Nanobody variants against an antibiotic biosynthesis monooxygenase

The target was an antibiotic biosynthesis monooxygenase from Alphaproteobacteria, possibly one domain of the protein.

Target sequence: MFVVTVTFTLKPGTRDTFLPLMVENASTSLREEAGCQQFDVCLGDDPETVFLYEVYDDSAAFSAHLESVHFQSFDTAVADMIATKVVHQYSEVIR

Starting nanobody, numbered sequentially along the chain: QVQLQESGGGLVQAGGSLRLSCAASGSDSIFDRMGWYRQAPGKQRELVAHSKKDGGIKYADSVKGRFTISRDNAKNTVYLQMNSLKPEDTAVYYCNAGLNVSENMQVEYWGQGTQVTVSS

Computed backbone of the complex, before any changes:
């Protein structure tokens, strides 16, 4: 089990354009990637922050996500909306 | 708080040169990678060049031999020397910097962009 968390800080005024693209990437990943177990798009009080909680079978499954056409299309489409992207990766998960 | 500030954009005639600079503030760490992306109207953003802390350099095929990336790690600054400019180089150029905080944590920053316009 391999967990990835992502925190985006968006440029002002871009959330309404970013969020549908993010949700489409999340739903496509769940539908088309055998190794993608969970992909949550989380919103809090800060309108410029979007948090992702992603669960993959292993690190190779996450690498396959990064190489996918739907991820690369998403990444290209939103690049000008992002001020900061923070990624954490966890290979040991206790349940 | 880390901020990336681009400068050096502008209007230039075809065949001319520009030098872009991107200075990072708010970090004492040397970035693991710094680079340039560009986006023309109605097109996808593309990699132009990036430079890794260890000296690795990559260019897009469309700019090889014309553009040169360099870094000044003491100033947390990346440069892009753009020679033999063509109208197709017209775009907004974005600075990007990445930091590997740990084996499990990576941070990526983007600038606001600087316009480069190449007239015929």
């Amino acid at each position: 089990m391999f967990v990835v968390t992502v925190t985006f800080t968006l440029k002002p005024g871009t959330r309404d354009t970013f969020l549908p693209l993010m949700v489409e990437n999340a739903s496509t990943s769940l539908r088309e990637e055998a190794g993608c177990q969970q992909f949550d798009v989380c919103l809090g009080d800060d309108p410029e922050t979007v948090f992702l909680y992603e669960v993959y079978d292993d690190s190779a499954a996450f690498s396959a996500h990064l190489e996918s056409v739907h991820f690369q299309s998403f990444d290209t489409a939103v690049a000008d909306m992002i001020a900061t992207k923070v990624v954490h990766q966890y290979s040991e998960v206790i349940r | 708080q880390v901020q990336l500030q681009e400068s050096g954009g502008g209007l230039v005639q075809a065949g001319g040169s520009l030098r872009l600079s991107c200075a990072a503030s708010g970090s004492d760490s040397i970035f693991d990678r710094m680079g340039w992306y560009r986006q023309a109207p109605g097109k996808q953003r593309e990699l132009v060049a990036h430079s890794k802390k260890d000296g690795g350099i990559k260019y897009a095929d469309s700019v090889k031999g014309r553009f040169t990336i360099s870094r000044d790690n003491a100033k947390n600054t990346v440069y892009l020397q753009m020679n033999s400019l063509k109208p197709e180089d017209t775009a907004v150029y974005y600075c990007n910097a990445g930091l590997n905080v740990s084996e499990n944590m990576q941070v990526e920053y983007w600038g606001q962009g600087t316009q480069v316009t190449v007239s015929s």

All structures and outcomes here were computed predictions, and none came from an assay.

The modeled complex suggested that V107M+E108L+Y109N, in the binder's CDR3, loosened binding relative to the starting design, the first parent. In that parent, V107 lay against target V86, E108 hydrogen-bonded backbone to backbone with target K85, and Y109 rested on target T84. The variant could not be placed reliably, so no single replacement could be blamed.

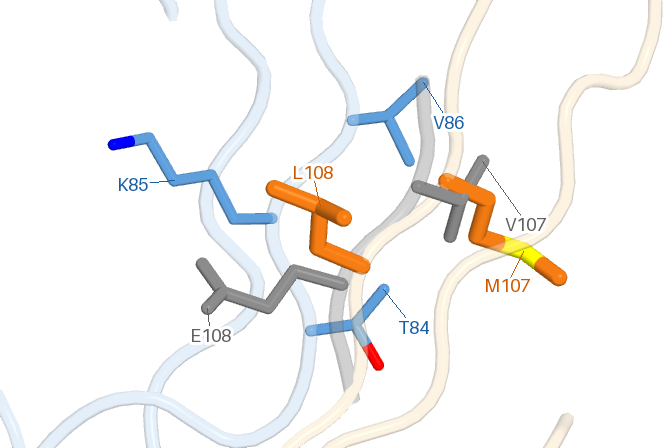
E108L and V107M near target T84, K85 and V86, with old side chains in gray, new ones in orange and target residues in blue. Throughout, dashed lines are the polar contacts of just the one model drawn; the text goes by what most predictions agree on, which may be fewer bonds.

With V107I alone, the binder was predicted to bind about as well as the parent. Isoleucine, like valine, is hydrophobic and β-branched, which suits an extended strand, and it kept the contact with target V86. Binder M105 lost its own contact with that residue, perhaps offsetting any gain from the extra carbon. The parent stayed.

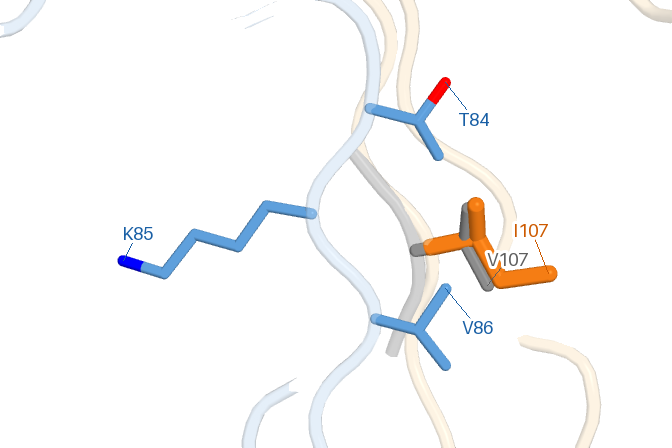
V107I beside target T84, K85 and V86.

For N104Y+M105A+Y109F, binding was expected to be weaker than the parent's. Binder N104 had paired its backbone with target Q89, M105 had touched target V86 and H88, and Y109 had touched target T84. No dependable binding position emerged. Shortening the methionine may have removed useful surface, but its effect was not isolated.

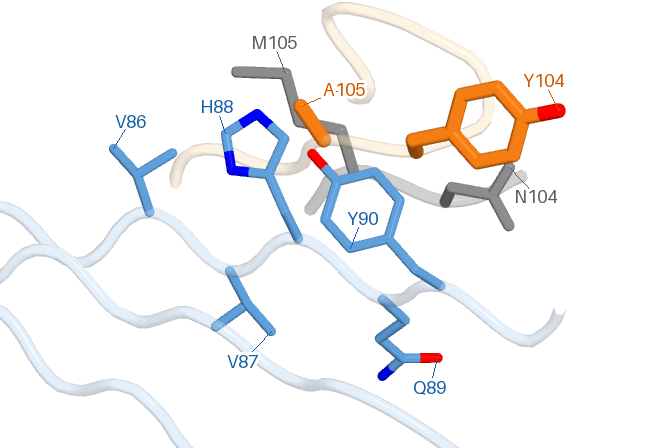
N104Y and M105A along target V86 to Y90.

Carrying S102T+Y109E, the binder formed a stronger predicted interaction than the parent and took its place. CDR3 position 102 had no lasting target contact with either side chain. Binder E109 still lay against target T84, as tyrosine had, and added a hydrogen bond to it. A carboxylate is a good partner for a threonine hydroxyl, making this the likelier source of the gain, although the two replacements arrived together.

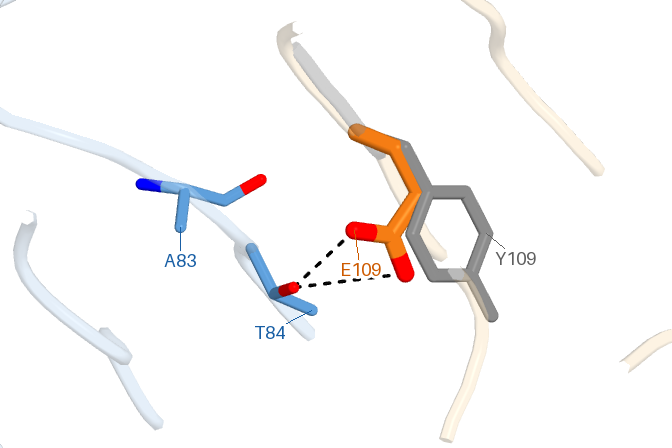
Y109E beside target A83 and T84.

The model suggested that N104S loosened binding relative to the new parent. The binder's serine kept the backbone hydrogen bond to target Q89, so the contacts did not explain the loss. Asparagine readily adopts turn conformations and may have helped shape this part of CDR3.

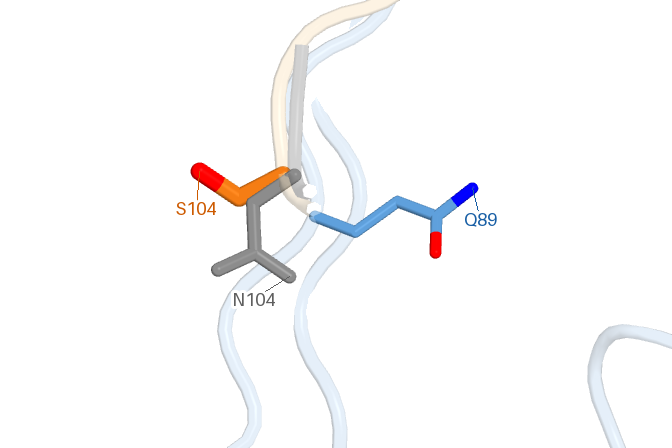
N104S beside target Q89.

With N104L in place, predicted binding was far worse than the parent's. The model no longer settled on a complex, leaving the backbone pairing with target Q89 unconfirmed. Leucine is close to asparagine in size but nonpolar. Together with the serine result, this suggested that the binder benefited from asparagine's particular shape and polarity here.

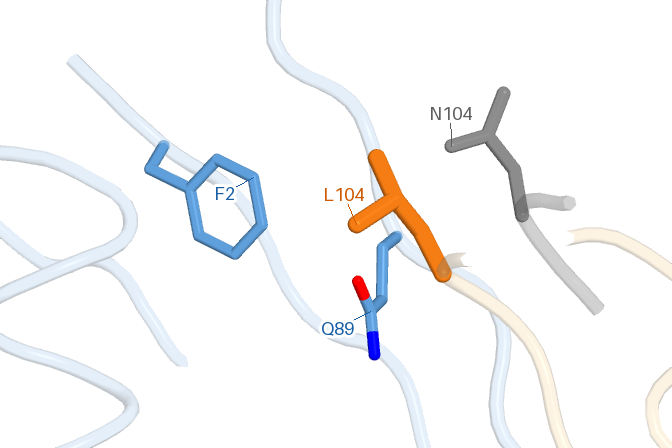
N104L laid onto the parent's pose, near target F2 and Q89.

For Q106N+E108I+E109D, we expected much weaker binding than the parent's. Binder Q106 and E108 had paired through their backbones with target V87 and K85, and E109 had hydrogen-bonded to target T84. The variant's placement was uncertain. Aspartate has less reach than glutamate, and isoleucine removed a negative charge near the target's lysine. Either could have mattered, as could the shorter amide at 106.

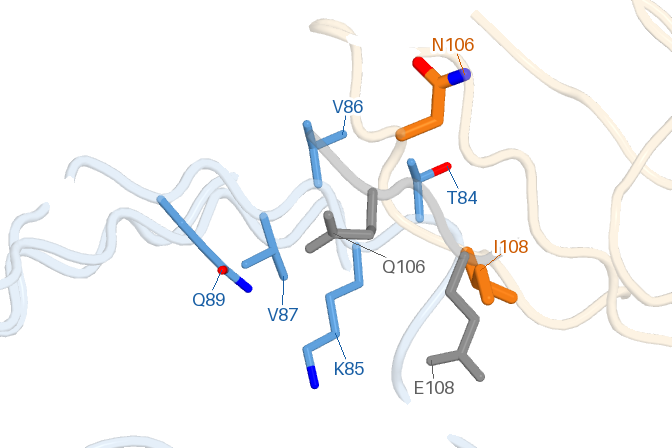
E108I and Q106N laid onto the parent's pose, near target T84 to V87 and Q89.

Carrying Q106F+E108Y, the binder made a far weaker predicted interaction than the parent. Aromatic rings replaced flexible polar side chains at the positions paired with target V87 and K85, and no trustworthy complex resulted. Backbone hydrogen bonds do not directly involve side chains, so the added bulk or lost charge may have disturbed the pairing indirectly.

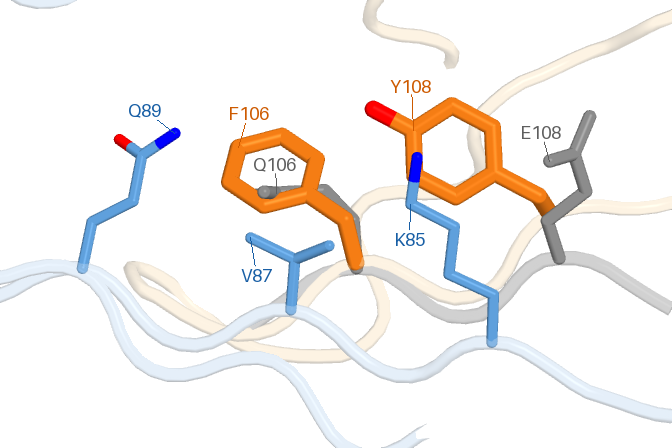
Q106F and E108Y near target K85, V87 and Q89.

Modeling indicated that N104L+V107K loosened binding greatly compared with the parent. Neither the pairing with target Q89 nor the contact with target V86 could be confirmed, because the binder's position was unresolved. Lysine put a charge where valine had met a hydrophobic partner, but N104L alone had already caused a large predicted loss, so the cost of V107K remained unknown.

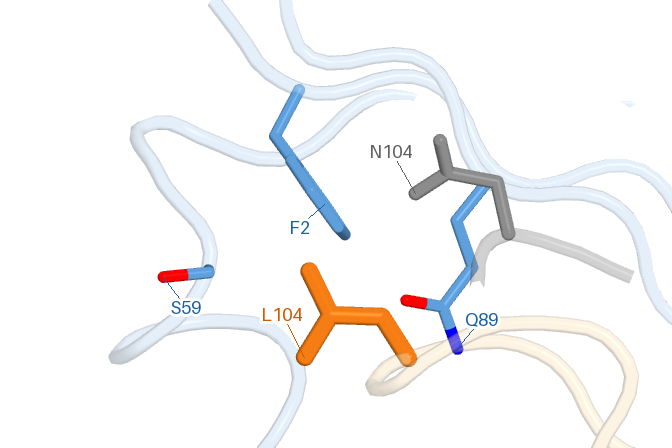
N104L laid onto the parent's pose, near target F2, S59 and Q89.

With Q106I+E108D+E109T, the binder was predicted to bind worse than the parent. These positions had held target V87, K85 and T84 respectively, and the variant gave no reliable arrangement to compare. Aspartate preserved the charge at 108 but generally favors strands less than glutamate does, while threonine at 109 gave up both charge and reach. Their effects could not be separated from that of Q106I.

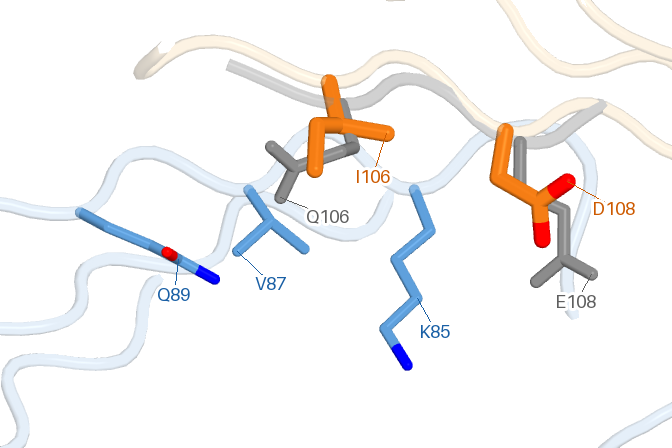
Q106I and E108D near target K85, V87 and Q89.

For V101P, binding was expected to be stronger than the parent's, and the variant became the parent. Neither valine nor proline at this CDR3 position touched the target consistently, so direct contacts did not account for the gain. Proline restricts the backbone and may have steadied the loop leading into the binder's pairing strand.

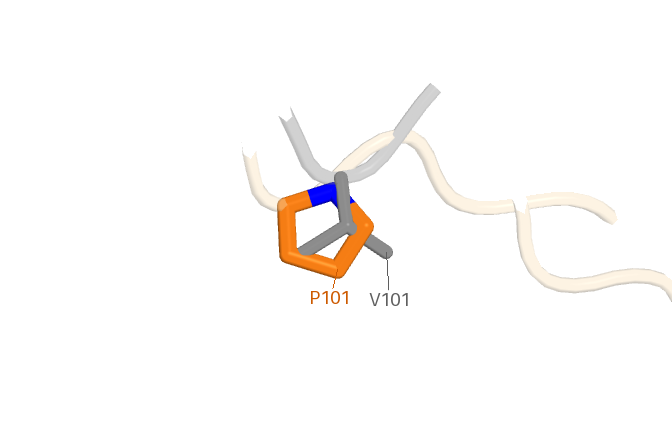
V101P, with no target residue close enough to be drawn.

Carrying V107T+E109P, the binder had a much weaker computed interaction than the parent, with no well-defined placement. Threonine put a hydroxyl where valine had met target V86. Proline removed the carboxylate from beside target T84 and, lacking a backbone NH, fits poorly within a regular strand. Both were plausible causes.

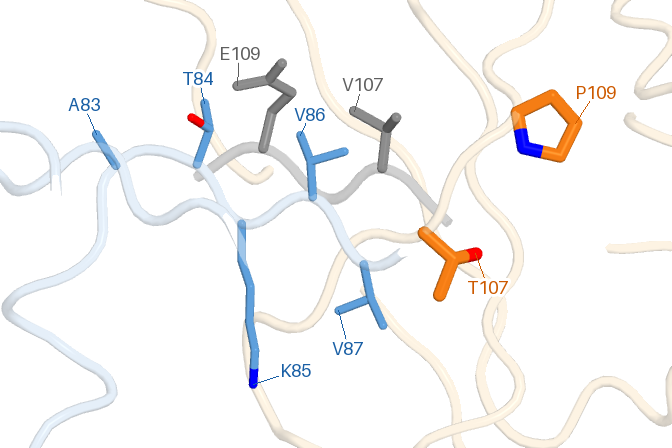
V107T and E109P along target A83 to V87.

The modeled complex suggested that G98L+Q106S+V107I tightened binding, and all three replacements passed into the next parent. CDR3 position 98 made no persistent target contact before or after, though replacing glycine may have stiffened the loop. Binder S106 kept the backbone pairing with target V87, and I107 still met target V86. In the starting design, Q106 had also hydrogen-bonded to target Q89, but that bond was already absent in the parent, so shortening the side chain may have cost little. V107I had been about neutral earlier, which hinted at the other replacements or the combination without singling one out.

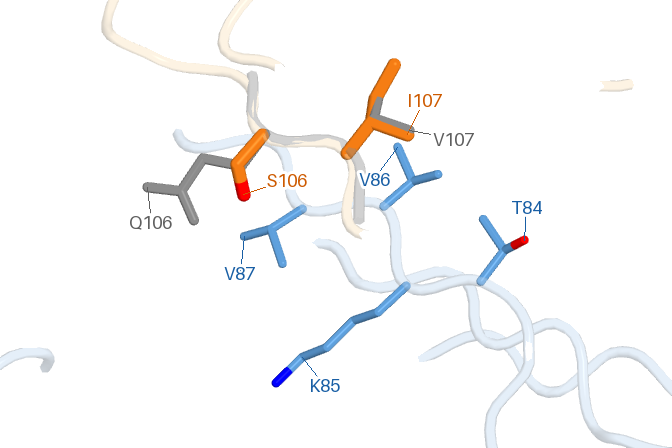
Q106S and V107I along target T84 to V87.

With E109Y, which restored the starting residue, predicted binding was far worse than the parent's. The binder's tyrosine still rested on target T84, but the hydrogen bond was gone. This single replacement isolated the value of glutamate and supported the inference that it had driven the earlier gain from S102T+Y109E.

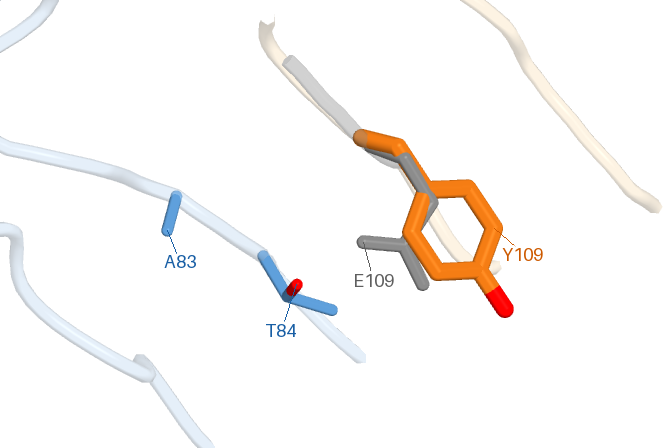
E109Y beside target A83 and T84.

For T102S+S106P+E109Y, expected binding was much weaker than the parent's, and the model could not position the binder with confidence. Binder T102 had made no regular target contact, whereas S106 had paired with target V87, a role for which proline has no NH to offer. E109Y had caused a large predicted loss by itself, however, so any further harm from the other two was uncertain.

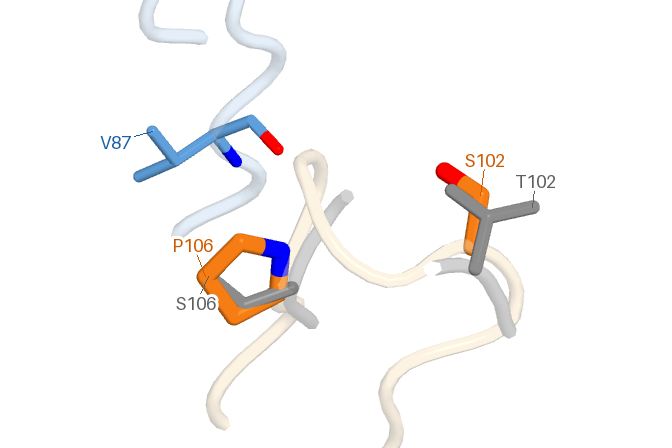
S106P and T102S laid onto the parent's pose, with target V87.

Carrying N104R+I107L+E109Q, the binder formed a weaker predicted interaction than the parent. Binder R104 kept both the backbone pairing and the close contact with target Q89, and L107 still touched target V86. Q109 hydrogen-bonded to target T84 but no longer nestled against it. That looser fit, the missing charge, or the loss of asparagine at 104 or β-branching at 107 could each have contributed.

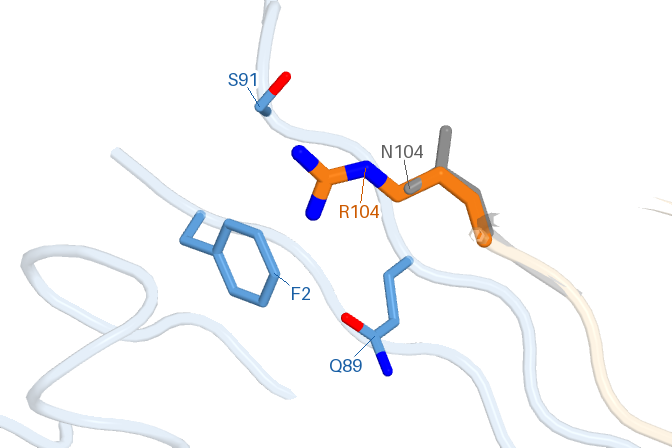
N104R near target F2, Q89 and S91.

The best design overall was the parent produced by G98L+Q106S+V107I, which differed from the start by G98L+V101P+S102T+Q106S+V107I+Y109E. It was predicted to bind far better than the starting nanobody, with moderate confidence in the modeled interface.

Final sequence: QVQLQESGGGLVQAGGSLRLSCAASGSDSIFDRMGWYRQAPGKQRELVAHSKKDGGIKYADSVKGRFTISRDNAKNTVYLQMNSLKPEDTAVYYCNALLNPTENMSIEEWGQGTQVTVSS

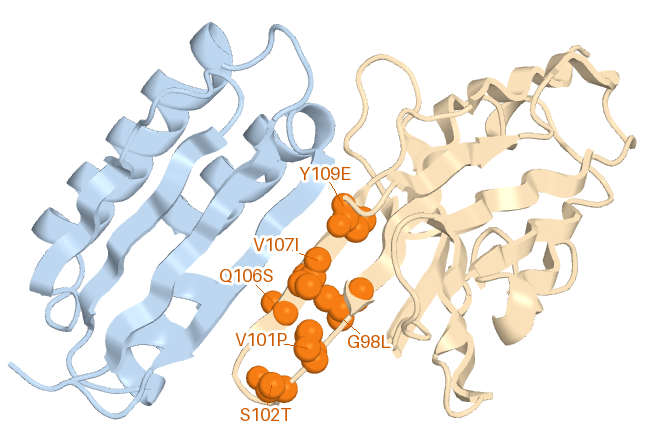
The whole final complex, with the target in pale blue, the binder in pale orange and side chains that differ from the start as orange spheres.

The predictions favored a binder that laid a strand alongside target A83 to Q89. Binder N104, S106, E108 and framework W110 paired through their backbones with target Q89, V87, K85 and A83 respectively. Between them, binder M105, I107 and E109 met target H88, V86 and T84. The binder's framework added support, with Q44 against target T76 and the G111 backbone hydrogen-bonded to target K11. Binder R45 touched target A79 and D80 and hydrogen-bonded to the A79 backbone, though it also lay near the like-charged target K11.

The clearest predicted side-chain preferences in the binder were glutamate at 109, which both hydrogen-bonded to and rested on target T84, and asparagine at 104. Position 107 suited hydrophobic, β-branched valine or isoleucine, and 106 accepted glutamine or serine. Methionine at 105 and glutamate at 108 were the safer choices, although they were only ever replaced in combinations. Proline was favored at 101, away from the target. The predictions argued against serine or leucine at 104 and tyrosine at 109. Less directly, they also disfavored proline within the pairing strand, aromatic rings at 106 and 108, and polar or charged residues at 107.